# Side-chain swaps in a minibinder against a Streptomyces tail terminator

The target was a tail terminator protein from Streptomyces, or possibly one domain of it.

Target sequence: MSFLPDVVDGLARLLDEQDIGTYRPDGLYAEGETAITDTVMPEAPDRAIVLTAYPVQESATLTDTVLAVQVRTRAGPDPREAAALDDDVFAVLQSLGPRTFGSARVSLIYRFSAASLGTDANGRHERTSNYRVRAHRPHPRLE

Starting binder, a helical design of 68 residues: SEAELARAAADLQQETVARIKKLPPAVSAFLLEMIAQGQEEMPGENPFSNKEFAEELMSFLKEAERRQ

Folding the sequences together gives this model.
């Protein structure tokens, strides 16, 4: 499925371009980086931004689709670090206007909800910020 | 006491989040979103201190774990 992967890949690359983190879809992350990943929360480094896409509502017409993109942020034992990382992501994604990511044309992104998730087993704080993405799939021409 | 109830809700949240993270990614993301939405609906409170919220979330979690 290229539509959801293209959206995630596009958002991950945008965050990398804005120096929020480093997106290495085929590689390894260095100590001290903030890892941007698709779906999988890495064991290391401590600082991570994980994007998980899933459908929320699909129109029978298929020209206008609403997706969910969950952004999990993790950092160290100080909860303010994960909060700051989450804010950096928000500054880039919130109200992002029209943009094309591969096969997907994204018209609007906004944060629907957010929460602290407490700490993981290693005492690292996590947050979830849940975005709605309005996007269009390629559509066959009709006469 | 209020402090004991707050600690119990925090402990339940931490345990529940840990269980959610073991589920397939889309299901996990959906359940974490439920927590976030509950937090938005109950500002300044831990949503796990709300009985109706906690029971509904645990019901979805148990079903998701069963299907796994």
């Amino acid at each position: 499925m290229s539509f959801l992967p293209d959206v995630v890949d596009g958002l991950a690359r945008l965050l990398d371009e804005q120096d929020i983190g480093t997106y290495r879809p085929d590689g390894l992350y260095a100590e001290g980086e903030t890892a941007i990943t698709d779906t999988v929360m890495p064991e290391a480094p401590d600082r991570a931004i994980v994007l998980t896409a899933y459908p929320v509502q699909e129109s029978a017409t298929l020209t206008d689709t609403v997706l969910a993109v969950q952004v999990r942020t993790r950092a160290g034992p100080d909860p303010r670090e994960a909060a700051a990382l989450d804010d950096d992501v928000f500054a880039v994604l919130q109200s992002l206007g029209p943009r094309t990511f591969g096969s997907a044309r994204v018209s609007l992104i906004y944060r629907f909800s957010a929460a602290s998730l407490g700490t993981d087993a290693n005492g690292r704080h996590e947050r979830t910020s849940n975005y709605r993405v309005r996007a269009h799939r390629p559509h066959p021409r009709l006469e | 006491s209020e402090a004991e109830l707050a600690r119990a809700a925090a402990d339940l949240q931490q345990e529940t989040v840990a269980r959610i993270k073991k589920l397939p990614p889309a299901v996990s993301a959906f359940l974490l979103e439920m927590i976030a939405q509950g937090q938005e609906e109950m500002p300044g409170e831990n949503p796990f201190s709300n009985k109706e919220f906690a029971e509904e979330l645990m019901s979805f979690l148990k079903e998701a774990e069963r299907r796994q």

The site lay mostly on β-strands. There the target presented aromatic Y54 and F112, aliphatic L117, a stretch of small residues from S113 to S116, and charged R72, E126 and R132. The binder met it with helices 1 and 2.

All structures and binding effects here are model predictions, and experiments might show something different. Each trial was compared with the parent sequence, the best design up to that point. Residues belong to the binder unless marked as the target's.

## Trial 1: Q13L/A29Y/A36I

Predicted affinity fell with Q13L/A29Y/A36I, and no reliable pose emerged. Leucine could not reproduce the hydrogen bond from Q13 to the backbone of target S116. The two alanines had rested against target Y54, Q70, S113 and A114, where larger residues may have lacked room.

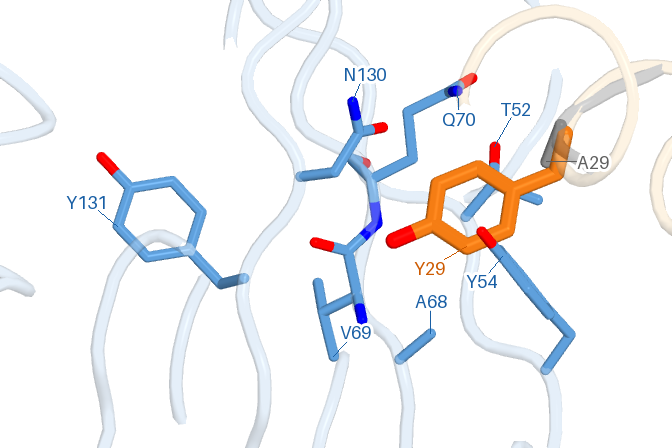
A29Y laid onto the earlier pose near target T52, Y54 and Q70, with the old side chain gray, the new one orange and target residues blue. Only one of the repeated predictions is pictured each time, with dashes for its possible hydrogen bonds; the text goes by what most predictions agree on, which may be fewer bonds.

## Trial 2: Q14D

Q14D scored below the parent sequence. The helix 1 glutamine had only grazed target T119, and the shorter, charged aspartate left the pose uncertain, so contacts did not explain the loss.

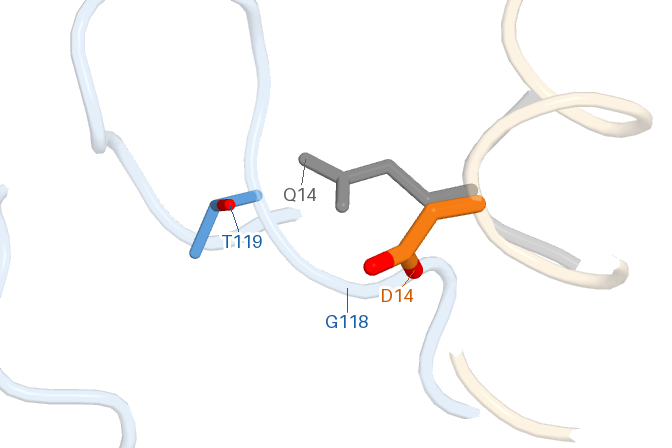
Q14D beside target G118 and T119.

## Trial 3: A36V

On its own, A36V was computed to be unfavorable. The helix 2 alanine had sat against target S113 and A114. The variant could not be placed reliably, but a branched side chain probably crowded that strand.

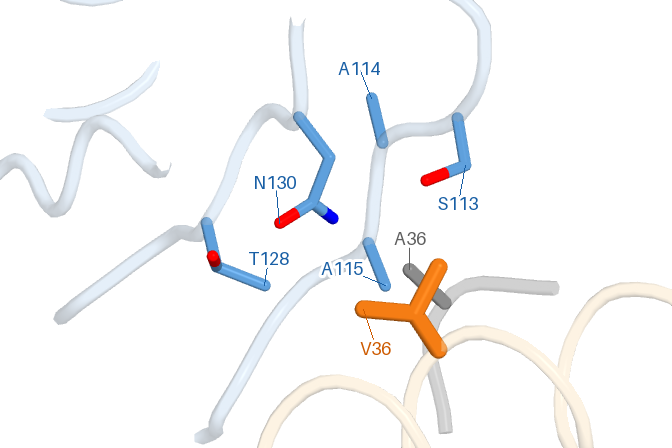
A36V with target S113, A114 and A115.

## Trial 4: F30R/Q37D/E40Q

With F30R/Q37D/E40Q, all in helix 2, predicted affinity rose. Whereas F30 had merely brushed target Y54, R30 lay against it and hydrogen-bonded to the backbone of target P55, a pairing suited to arginine's long stem and polar tip. Position 37 traded packing on target F112 for a hydrogen bond to target S113, while position 40 lost its bond to the backbone of target A114. The swaps were carried forward together, their separate effects unknown.

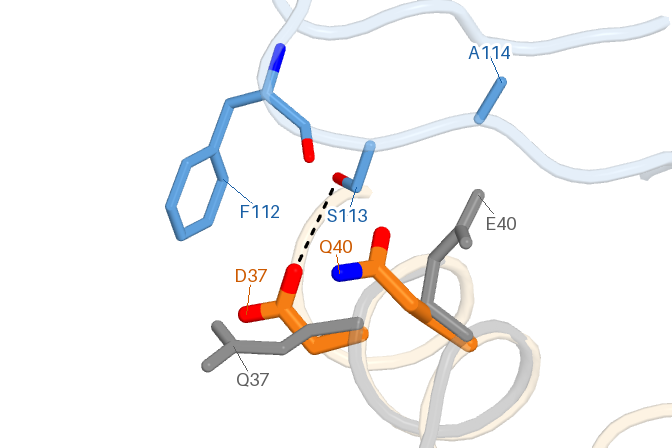
E40Q and Q37D near target F112, S113 and A114.

## Trial 5: A26E

The modelled interaction got stronger with A26E, which was kept. Early in helix 2, alanine had scarcely reached target Y54, whereas glutamate packed against it. The added reach apparently outweighed a lost contact between L32 and target Q70.

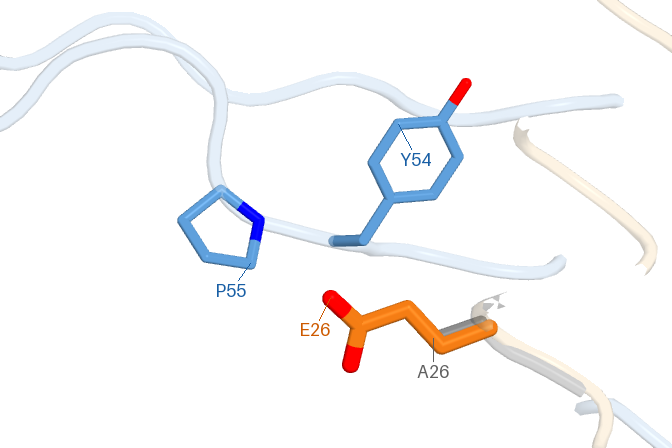
A26E beside target Y54 and P55.

## Trial 6: E15K/L61V

E15K/L61V increased predicted affinity and joined the parent sequence. Neither position, in helices 1 and 3 respectively, held a lasting target contact before or after. However, Q13 gained packing on target L117, and Q14 a hydrogen bond to the backbone of target T119, suggesting an indirect effect on how helix 1 was seated.

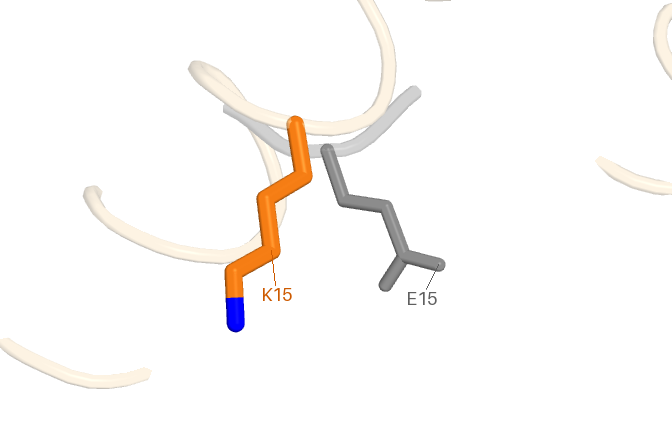
E15K, with no target residue close enough to draw.

## Trial 7: K15E/D37K/Q40E

Predicted affinity decreased with K15E/D37K/Q40E. Position 15 stayed clear of the target, K37 leaned on target F112 where D37 now made only glancing contact, and E40 recovered its bond to the backbone of target A114. These added contacts did not account for the decline.

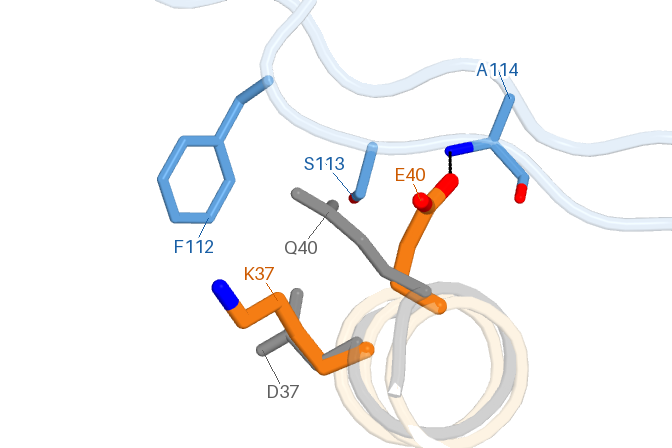
Q40E and D37K near target F112, S113 and A114.

## Trial 8: L32D/D37A/Q39G

L32D/D37A/Q39G scored far below the parent sequence. L32 had nestled against target R72 and L117, and Q39 against target A115. The binder now adopted a different pose, with D32 on target P55, G39 skimming target V56 and A37 free. A charge in place of leucine and a helix-loosening glycine could each have undermined the old arrangement.

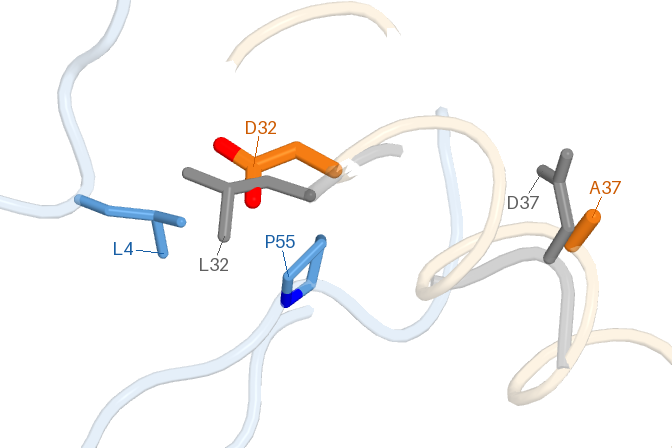
L32D and D37A near target L4 and P55, with the old binder laid onto the new pose.

## Trial 9: Q14R/A36K

Q14R/A36K was computed to be strongly unfavorable and yielded no dependable pose. Arginine may have disrupted the hydrogen bonds from Q14 to target T119, while lysine was probably too large for alanine's place against target S113 and A114.

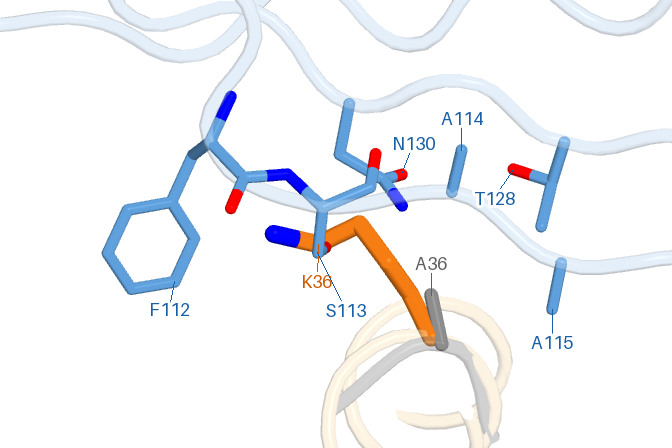
A36K laid onto the earlier pose near target S113, A114 and N130.

## Trial 10: R30L/E33T

Predicted affinity fell sharply with R30L/E33T, and the pose was unresolved. E33 had formed a hydrogen bond with target Y54 and a salt bridge with target R132, a role ill suited to short, neutral threonine. Leucine likewise lacked the polar tip through which R30 could bond to the backbone of target P55.

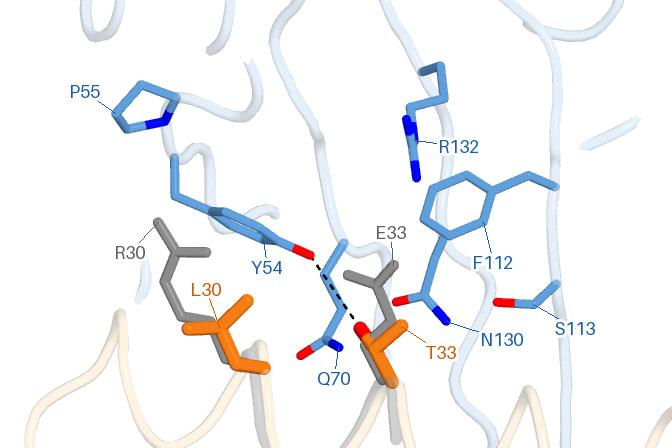
E33T and R30L with target Y54, P55 and R132.

## Trial 11: V17Y

V17Y made the modelled interaction much weaker. Tyrosine retained valine's contact with target L117 and bonded to the backbone of target S116. Yet Q13 lost its hold on both residues, and I35 its contact with target L117, suggesting that the ring displaced its neighbors.

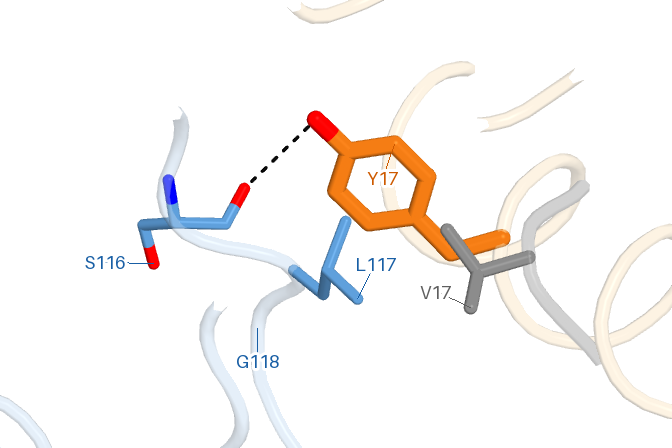
V17Y beside target S116, L117 and G118.

## Trial 12: P25N/A54L

The P25N/A54L variant scored below the parent sequence. Asparagine touched target T39 as proline had, and position 54 in helix 3 remained off the interface. Contacts offered no explanation, though proline's rigidity may have helped at the start of helix 2.

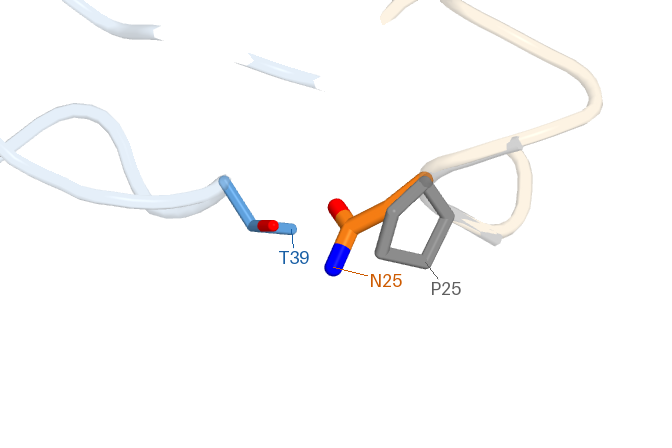
P25N beside target T39.

## Trial 13: Q13M/Q14W/A36Q

A large decrease in predicted affinity followed Q13M/Q14W/A36Q, with no trustworthy pose. The swaps removed the glutamines that had bonded to target S116 and T119 and again enlarged position 36. Any of them could have contributed.

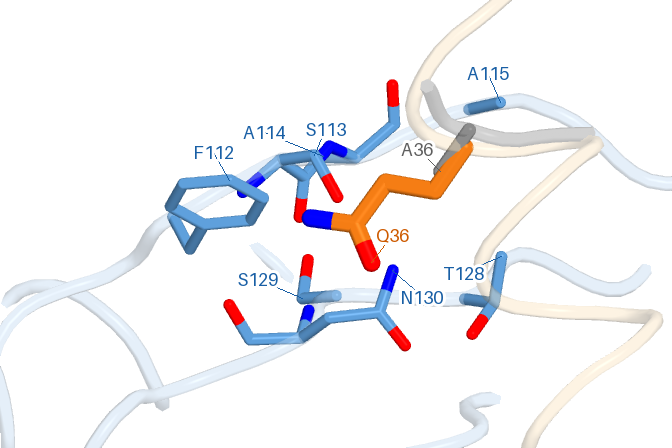
A36Q laid onto the earlier pose near target S113, A114 and A115.

## Trial 14: E26A/R30K/F60K

The modelled interaction got far weaker with E26A/R30K/F60K. A26 hardly reached target Y54, and K30 kept contact with that ring but lacked arginine's bond to target P55. Position 60 in helix 3 engaged the target in neither form, so any cost there may have arisen within the binder's fold.

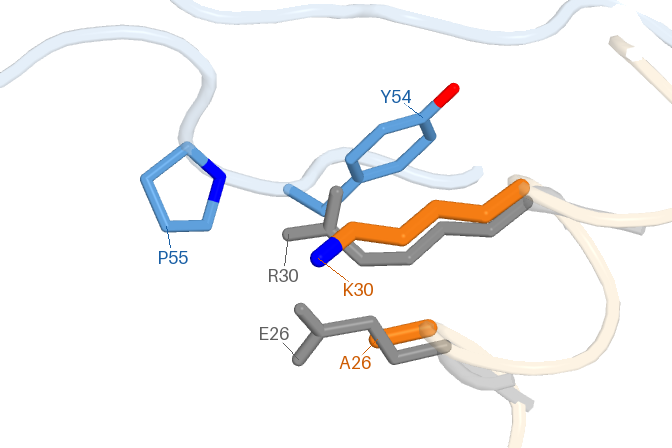
R30K and E26A near target Y54 and P55.

## Trial 15: E33F/D37N

E33F/D37N lowered predicted affinity greatly. Phenylalanine lay against target F112 and N130 but gave up the hydrogen bond to target Y54 and the salt bridge to target R132. Position 37 remained marginal, making those polar losses the likelier cause, although neither swap was tested alone.

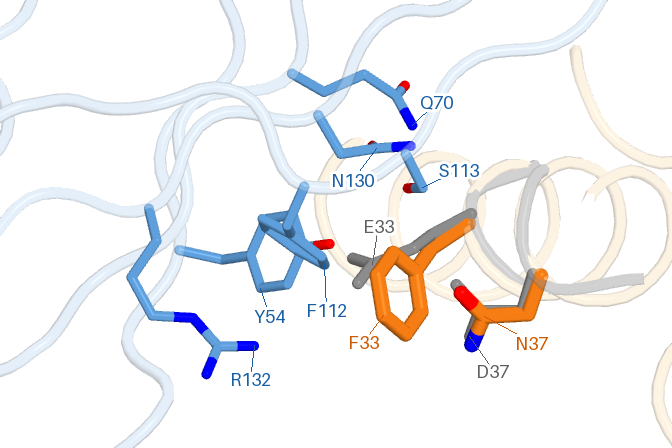
E33F and D37N with target Y54, F112, N130 and R132.

## Trial 16: Q14Y/P25I/E26L

Predicted affinity was essentially unchanged by Q14Y/P25I/E26L, and the parent sequence was retained. Y14 replaced hydrogen bonds to target T119 with packing along target T119, D120 and A121. I25 still met target T39, and L26 target Y54. Packing may therefore matter more than charge at position 26, though opposing effects could have cancelled.

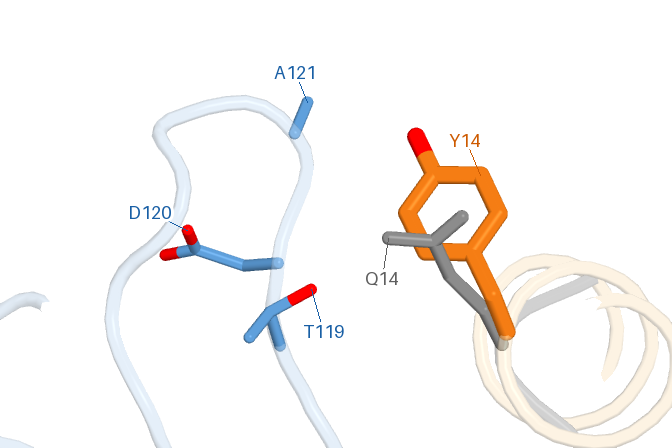
Q14Y beside target T119, D120 and A121.

## Trial 17: A29Q

Predicted affinity fell steeply with A29Q. Glutamine preserved alanine's contacts with target T52 and Y54 and its backbone hydrogen bond to target Q70. However, E26 came off target Y54 and R30 lost its bond to target P55, as though the extra bulk had shifted helix 2.

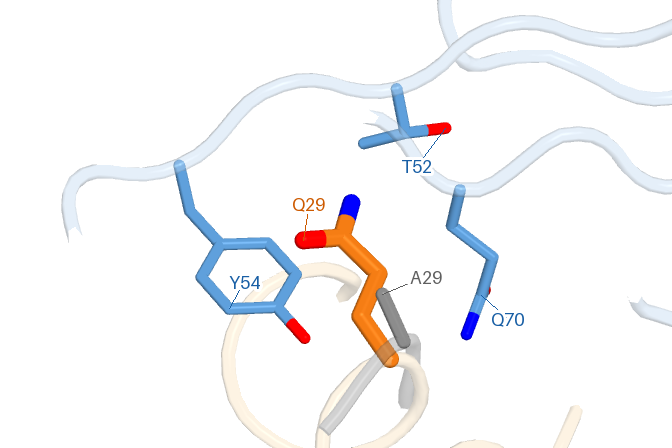
A29Q with target T52, Y54 and Q70.

## The final design: E15K/A26E/F30R/Q37D/E40Q/L61V

The best design combined the swaps of trials 4, 5 and 6. It scored far above the starting binder, and its interface was predicted with confidence.

Final sequence: SEAELARAAADLQQKTVARIKKLPPEVSARLLEMIADGQQEMPGENPFSNKEFAEELMSFVKEAERRQ

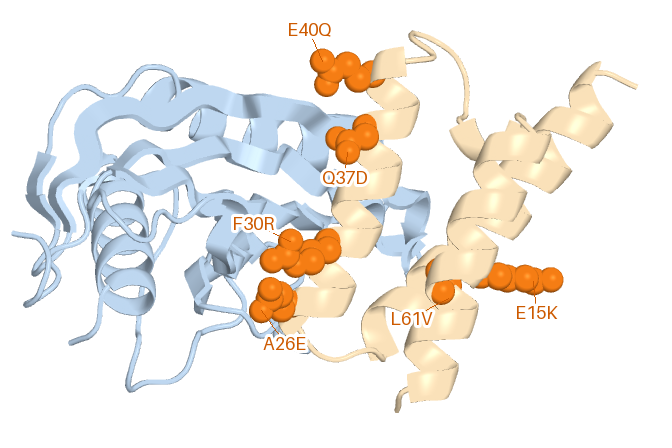
The final complex, with the target pale blue, the binder pale orange and side chains that differ from the start as orange spheres.

## What the target wanted from a binder

Around target Y54, the predictions favored a side chain long enough to reach the ring at position 26, arginine at 30 to bond with the nearby backbone, and glutamate at 33 to pair with target R132. Aliphatic V17, L32 and I35 covered target L117, while Q13 and Q14 bonded to the target backbone and K21 paired with target E126. Positions 14, 25 and 26 tolerated a joint change to more hydrophobic residues.

Where helix 2 lay close to the strands, at positions 29 and 36, the predictions favored alanine. Single swaps argued against extra bulk there and at position 17, and against aspartate at 14. Combined swaps argued, less directly, against placing a charge at 32 or removing the one at 33.